# Swapping side chains on a minibinder against Ppro_1186

The starting design was a helical minibinder of 66 residues, set against a helix and nearby loops of the bacterial UPF0102 protein Ppro_1186. All structures and binding effects described here were computed, and none was measured in an experiment.

Target sequence: MKRPGDGRQESPSSTARPDNRNTGSRGEEIATSFLGQQGYRILERNFRCKGGELDIVARAPGERSLVFVEVKTRRDRSYGPPQLAVTPFKQRQISKAALTWLSRNHLHDSQARFDVIAILLEDGGRHSIEHIVNAFELAY

Starting binder: MELTERQRRRLGWLRGLFALFPDDEEIREILRPYLGPDAYATFERARREARDREDLIRRLLAAAER

Predicted starting complex, target first:
């Protein structure tokens, strides 16, 4: 029987360092943490329905408004910060998902807004955050 | 008749549904939690009786307030 701690503990499958996770997943983690630090209450993540999806649904500090948050993440600083504008097509997809989410949660008469959180990943540990409140109105 | 602030938000929500979803069946399914257990009959009655799209929306608003 071999002793514990034998030199066979080095597996060739690197436990891919948690810091090397894909860009989108990292961005959503940063955005969620940022919103929590700002006093938001996270109600839902990655909601999907026919024709649309929502990255984050949150309640603003003081429980005043529902906030549907689109997270935009980019790695390459040489191309500038992440595109802040949400295309008309994407606004419609987000709007569809928001209206559906409100119905399913019986919140269809609630105050709500659409925000963007833009995240630029620069290296393994650095990032910058921009939170655009009321980035667009319900598109219809 | 004056709408309450909540009714105004519901009206905006209903208008958004009809503007964004091309199929009335899809809208009816989204409205099911709002219209309750008789959602199909309620929606179809409102659709049959409505003069136009705006009238349909107002009928759906009224139906959920019972």
């Amino acid at each position: 029987m071999k002793r514990p701690g034998d030199g066979r503990q080095e597996s060739p499958s690197s436990t891919a360092r948690p810091d090397n996770r894909n860009t989108g997943s990292r961005g959503e983690e940063i955005a969620t943490s940022f919103l929590g630090q700002q006093g938001y209450r996270i109600l839902e993540r990655n909601f999907r329905c026919k024709g649309g999806e929502l990255d984050i649904v949150a309640r603003a500090p003081g429980e005043r408004s529902l906030v549907f948050v689109e997270v935009k993440t980019r790695r390459d600083r040489s191309y500038g910060p992440p595109q802040l504008a949400v295309t008309p097509f994407k606004q419609r997809q987000i709007s569809k998902a928001a209206l559906t989410w409100l119905s399913r949660n019986h919140l269809h008469d609630s105050q709500a807004r659409f925000d963007v959180i833009a995240i630029l990943l620069e290296d393994g540990g650095r990032h910058s955050i921009e939170h655009i409140v009321n980035a667009f109105e319900l598109a219809y | 008749m004056e709408l309450t602030e909540r009714q105004r938000r519901r009206l905006g929500w209903l208008r958004g549904l009809f503007a964004l979803f091309p199929d009335d069946e899809e809208i009816r399914e989204i409205l099911r939690p709002y219209l309750g257990p008789d959602a199909y009959a309620t929606f179809e009655r409102a659709r049959r009786e409505a003069r136009d799209r705006e009238d349909l929306i107002r009928r759906l608003l009224a139906a959920a307030e019972r």

The binder's first helix supplied most of the interface. Its Arg6, Arg9 and Arg10 met the target loop from His108 to Gln111, while Trp13 and Leu17 rested on target Leu99. Further along, binder Ala19 touched target Tyr140, and Leu20 and the loop residue Phe21 lay by target Lys96. From the binder's second helix, Ile30 and Pro33 met target Ser103, and Tyr34 met target His108.

Each round made one swap in the parent sequence, meaning the best binder so far. A swap was carried forward only where stated.

## Round 1: Gly16 to Arg

Binder Gly16, in the first helix, only grazed target Leu99 and Tyr140. Scoring of the swap to Arg placed its predicted binding below that of the parent sequence. The arginine lay against target Leu99, Leu138 and Tyr140, so contact increased, but putting a charge among these largely nonpolar groups may have cost more than it returned.

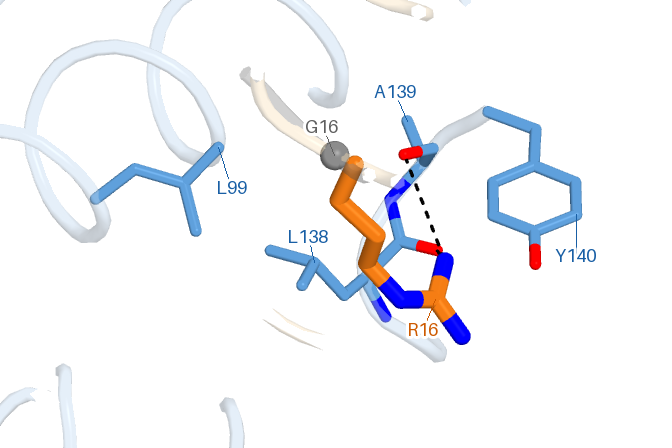
Gly16 to Arg near target Leu99, Leu138 and Tyr140, with the old residue gray, the new side chain orange and the target's residues blue. In every panel, a dashed line is a polar contact in that particular model; the discussion ignores those that don't recur across predictions.

## Round 2: Leu17 to Tyr

The binder was altered by swapping Leu17, which rested on target Leu99, to Tyr. Its predicted grip was greatly loosened. Tyrosine still met Leu99, but binder Trp13 lost its hydrogen bond to that residue's backbone and its contacts with target Ser103 and His108. Despite new contacts elsewhere, including Trp13 with target Leu138, the bulkier ring probably pushed its neighbor out of a favorable seat.

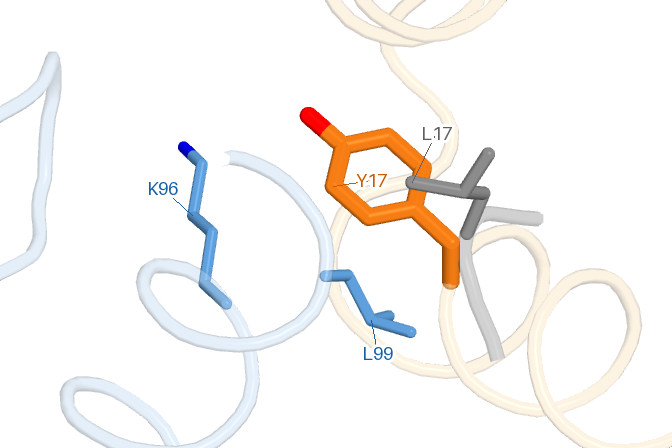
Leu17 to Tyr beside target Lys96 and Leu99.

## Round 3: Tyr34 to Val

Tyr34 to Val was evaluated where the binder's second helix touched target His108. This binder was predicted to bind more strongly and became the parent sequence. Valine kept the His108 contact and also reached target Ser103, suggesting that a compact side chain nestled more easily between them.

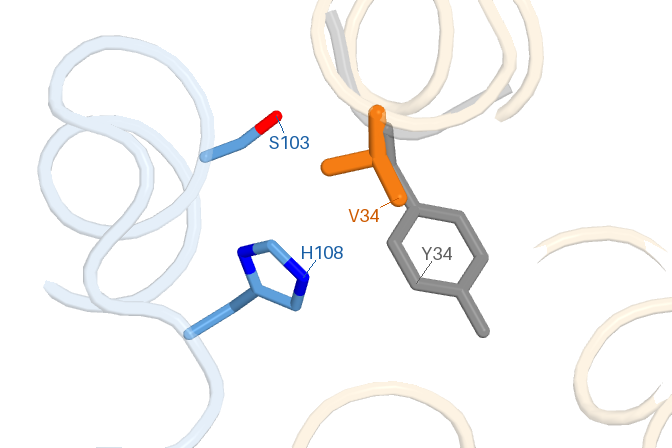
Tyr34 to Val beside target Ser103 and His108.

## Round 4: Arg15 to Leu

Binder Arg15, in the first helix, made only glancing contact with target Tyr140. Scoring placed the Leu variant far below the parent sequence in predicted binding. It could not be positioned reliably on the target, and the faint original contact did not explain so large a loss.

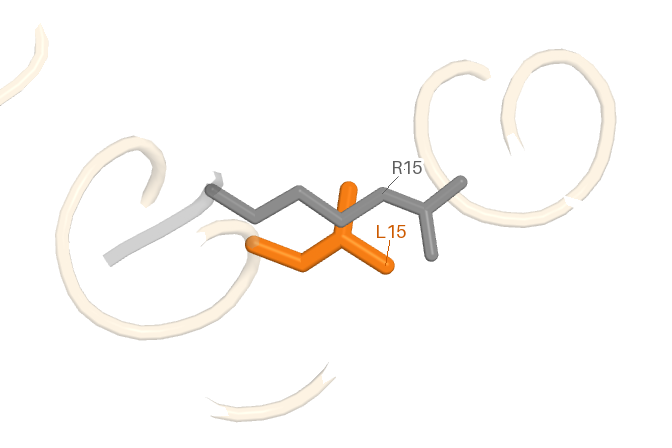
Arg15 to Leu, with no target residue near enough to be drawn.

## Round 5: Leu31 to Ala

The binder's second helix was altered by swapping Leu31, which brushed target Ser103, to Ala. The modelled grip stayed about as it was. Alanine brushed Ser103 too, so the longer side chain apparently added little to the interface.

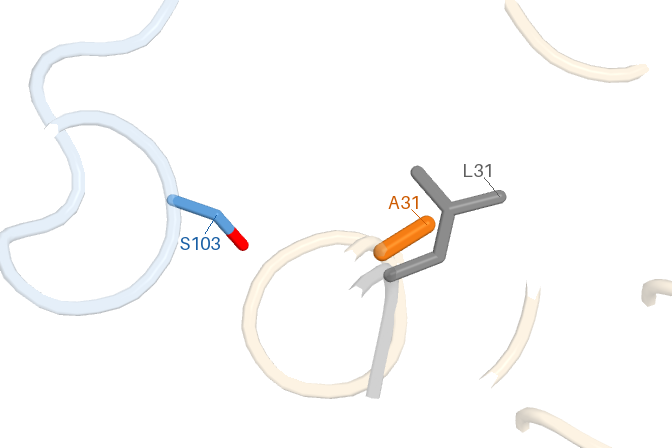
Leu31 to Ala near target Ser103.

## Round 6: Glu44 to Asp

Glu44 to Asp was evaluated in the binder's third helix, at a position with no lasting target contact. This binder was expected to bind more strongly than the parent sequence, and the swap was carried forward alongside Val34. Aspartate, with the same charge on a shorter side chain, made no lasting contact either, so the contacts left the gain unexplained.

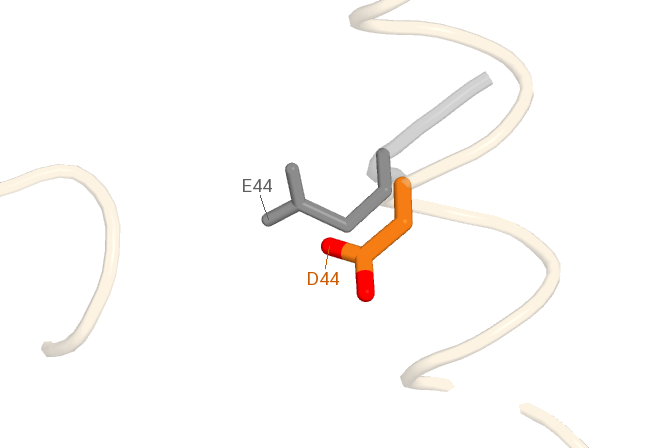
Glu44 to Asp, with no target residue within drawing range.

## Round 7: Ala39 to Tyr

Binder Ala39, also in the third helix, had no consistent contact with the target. Scoring put the swap to Tyr roughly level with the parent sequence in predicted affinity. The ring found no steady partner on the target, which was probably why its bulk mattered little.

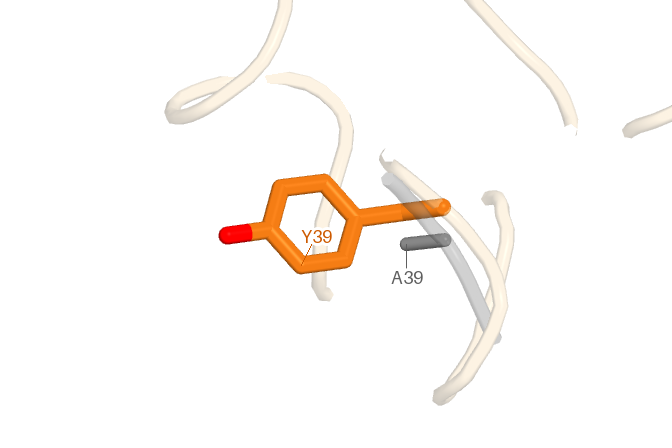
Ala39 to Tyr, with no target residue close enough to show.

## Round 8: Leu17 to Lys

The binder was altered by swapping Leu17, still against target Leu99, to Lys. Its computed grip weakened sharply, and no dependable bound arrangement emerged. Together with the tyrosine result, this suggested that the position needed a side chain both nonpolar and modest in size.

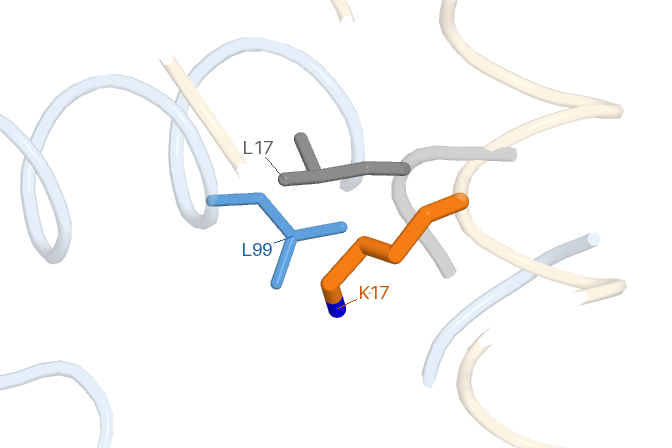
Leu17 to Lys beside target Leu99.

## Round 9: Trp13 to Gln

Trp13 to Gln was evaluated next. The binder's tryptophan lay against target Leu99, Leu102, Ser103 and His108 and hydrogen-bonded to the Leu99 backbone. The variant was predicted to bind far more weakly than the parent sequence, and its placement was uncertain. Glutamine can donate a hydrogen bond, but it lacks the broad ring that probably anchored the helix on this patch.

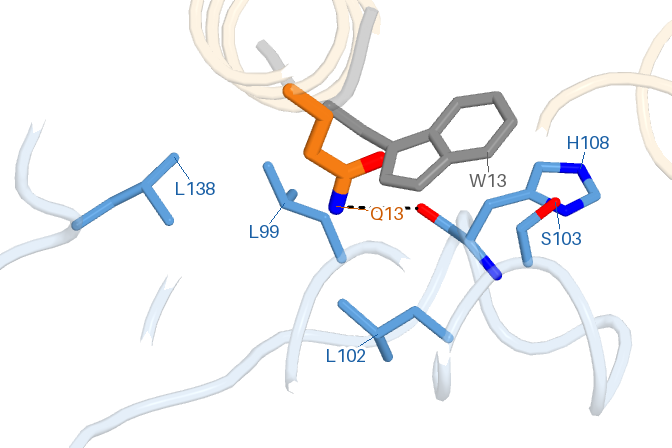
Trp13 to Gln among target Leu99, Leu102, Ser103, His108 and Leu138.

## Round 10: Phe21 to Ile

Binder Phe21, in the loop after the first helix, leaned on target Lys96. Scoring placed the Ile variant about level with the parent sequence in modelled binding. Isoleucine kept that contact, binder Glu26 gained a salt bridge to Lys96, and binder Ile30 reached target Thr100, while binder Pro33 lost contact with target Ser103. These changes may have offset one another.

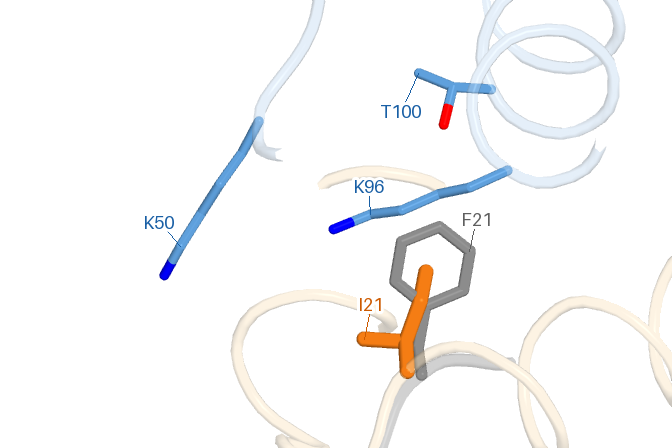
Phe21 to Ile near target Lys50, Lys96 and Thr100.

## Round 11: Trp13 to Tyr

The binder was altered by swapping Trp13, seated among target Leu99, Leu102, Ser103 and His108, to Tyr. Its predicted grip was loosened. Tyrosine preserved the hydrogen bond to Leu99 and most of the packing, but no longer met Ser103, and binder Arg9 lost its hydrogen bond to the backbone of target Asp109. A smaller aromatic ring seemed to replace tryptophan in part, at less cost than glutamine.

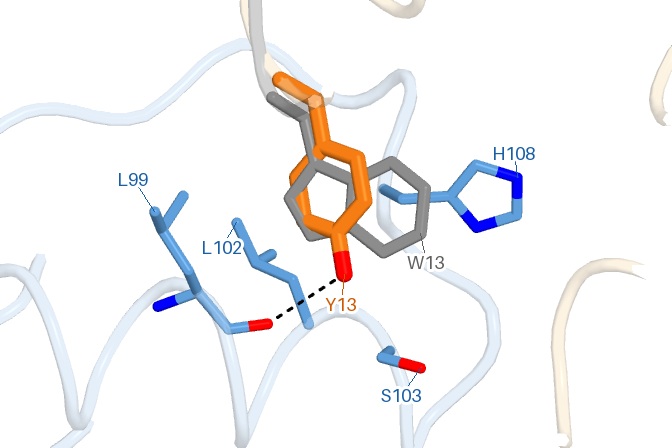
Trp13 to Tyr among target Leu99, Leu102, Ser103 and His108.

## Round 12: Pro33 to Lys

Pro33 to Lys was evaluated in the binder's second helix, where the proline now touched target Ser103 and Arg104. This binder was expected to bind much more weakly than the parent sequence. No trustworthy placement was found, so the cause remained uncertain. Loss of proline's compact, rigid ring was one possibility, perhaps compounded by repulsion from Arg104.

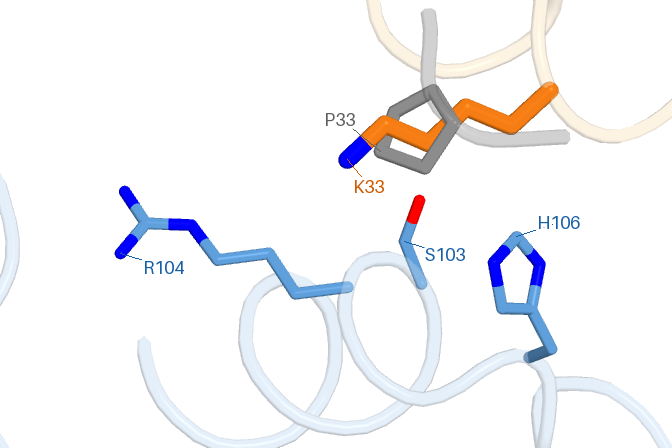
Pro33 to Lys near target Ser103, Arg104 and His106.

## Round 13: Leu31 to Val

Binder Leu31 still only skimmed target Ser103. Scoring of the swap to Val left predicted binding about level with the parent sequence. Valine skimmed the same residue, although binder Leu20 lost a contact with target Tyr140. As with alanine, this peripheral position appeared to tolerate a smaller nonpolar group.

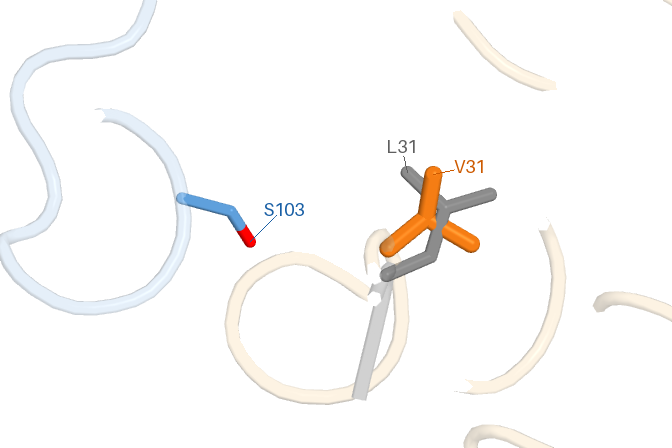
Leu31 to Val near target Ser103.

## Round 14: Leu20 to Asp

The binder was altered by swapping Leu20, which lay against target Arg92, Ser95, Lys96 and Tyr140, to Asp. Its modelled grip was greatly loosened. The new residue made a backbone hydrogen bond with target Arg92, hydrogen-bonded to Ser95 and touched Lys96 and Leu99, while binder Ala19 lost contact with target Tyr140. Even with positive charges nearby, these bonds probably could not repay the loss of nonpolar packing and the cost of stripping water from a carboxylate.

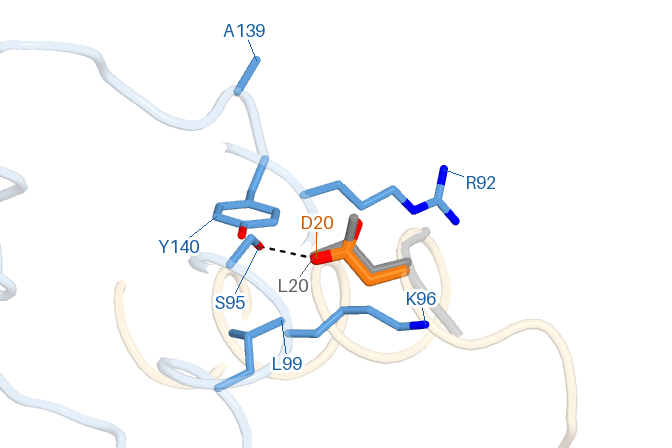
Leu20 to Asp among target Arg92, Ser95, Lys96, Leu99 and Tyr140.

## Round 15: Pro33 to Asp

Pro33 to Asp was evaluated at the binder's contact with target Ser103 and Arg104. This binder was predicted to bind far more weakly than the parent sequence. Aspartate scarcely reached target Ser103, Arg104 and His106, and binder Ile30 lost its backbone hydrogen bond to Ser103. Binder Trp13 gained a hydrogen bond to that serine but parted from target Leu102. Since both charges fared badly here, proline's shape was probably what mattered.

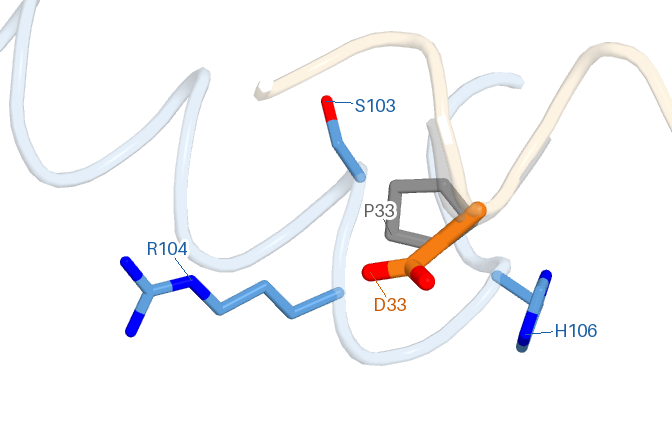
Pro33 to Asp near target Ser103, Arg104 and His106.

## Round 16: Leu20 to Lys

Binder Leu20, surrounded by target Arg92, Ser95, Lys96 and Tyr140, was next swapped to Lys. Scoring placed its predicted affinity far below that of the parent sequence. Of those partners lysine kept only Ser95, while adding target Leu99 and Ala139. The site seemed to disfavor charge of either sign, perhaps because the hydrocarbon stems of its arginine and lysine offered a largely nonpolar surface.

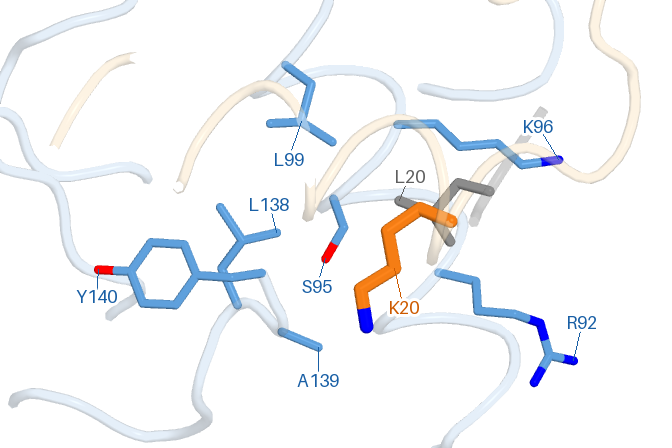
Leu20 to Lys among target Arg92, Ser95, Lys96, Leu99 and Ala139.

## Round 17: Leu20 to Phe

The binder was altered by swapping Leu20 to Phe at the same site between target Arg92, Ser95, Lys96 and Tyr140. Its computed grip was loosened. Phenylalanine met target Arg92, Ser95, Leu99 and Leu138 and made a backbone hydrogen bond with Arg92, but gave up Lys96 and Tyr140. The flat ring apparently supplied useful nonpolar surface without matching leucine's fit.

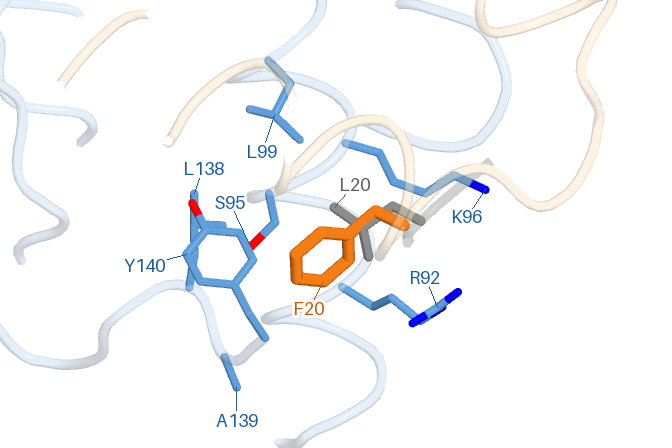
Leu20 to Phe among target Arg92, Ser95, Leu99 and Leu138.

## Round 18: Leu20 to Ile

Leu20 to Ile was evaluated, replacing the binder's contact with target Arg92, Ser95, Lys96 and Tyr140 by that of an isomer. This binder was expected to bind much more weakly than the parent sequence. Isoleucine lost Arg92, kept the others and added target Leu138 and Ala139. It branches closer to the backbone than leucine does, so the result suggested that shape mattered here as well as nonpolar character.

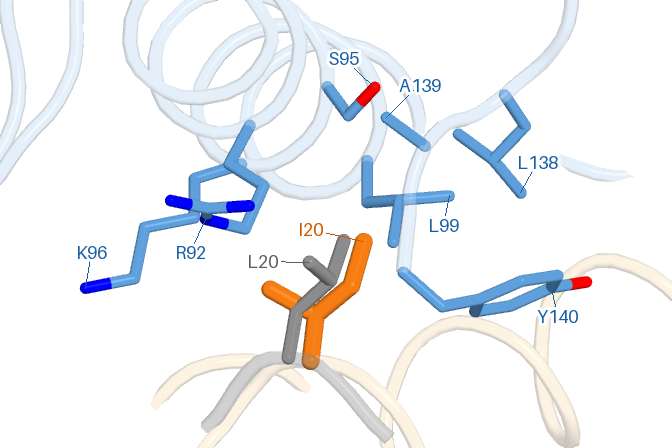
Leu20 to Ile among target Arg92, Ser95, Lys96, Leu138, Ala139 and Tyr140.

## Round 19: Arg10 to Ile

Binder Arg10 lay against target His108 and Asp109 and formed a salt bridge with the latter. Scoring placed the Ile variant above the parent sequence in predicted binding, and the swap was kept. Isoleucine touched both residues without the salt bridge, and Ala64, in the binder's fourth helix, gained a backbone hydrogen bond to target His108. The shorter side chain may have let the target loop settle closer to the binder.

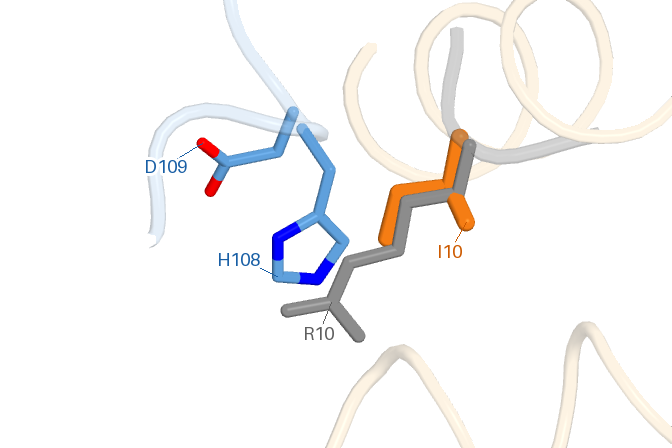
Arg10 to Ile beside target His108 and Asp109.

## The final design and what the target wants

The best design combined Tyr34 to Val, Glu44 to Asp and Arg10 to Ile. Its predicted binding was far better than that of the starting design, and its interface was modelled with confidence.

Final binder: MELTERQRRILGWLRGLFALFPDDEEIREILRPVLGPDAYATFDRARREARDREDLIRRLLAAAER

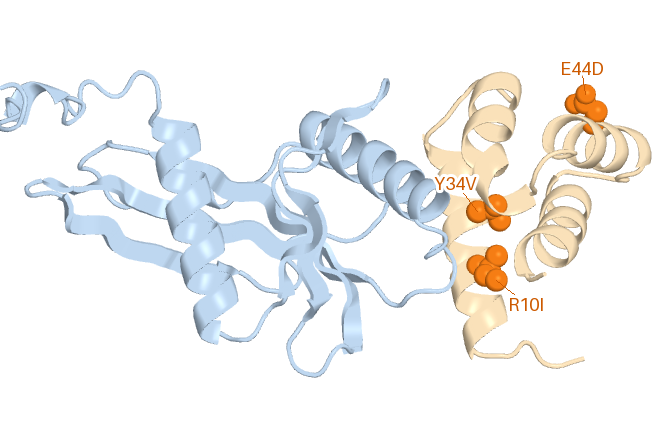
The whole final complex, with the target pale blue, the binder pale orange and binder Ile10, Val34 and Asp44 as orange spheres.

The predictions favored a closely fitted, mostly nonpolar face on the binder's first helix. This meant tryptophan at position 13, covering target Leu99 and Leu102 and bonding to the Leu99 backbone, leucine at 17 against that same Leu99, and leucine at 20 against target Arg92, Ser95 and Lys96. Around target Ser103 and His108 they favored compact side chains, namely binder Pro33, Val34 and Ile10, supported by backbone hydrogen bonds involving binder Ile30 and Ala64. Binder Arg6 and Arg9 held the adjoining loop, with Arg6 forming a salt bridge to target Asp109.

The predictions disfavored charged replacements at binder positions 16, 17, 20 and 33, a bulky ring at 17, smaller side chains at 13, and even Phe or Ile at 20. They also preferred Arg to Leu at 15 and Asp to Glu at 44, for reasons the contacts did not reveal. Positions 21, 31 and 39 accepted the swaps tried with little predicted effect.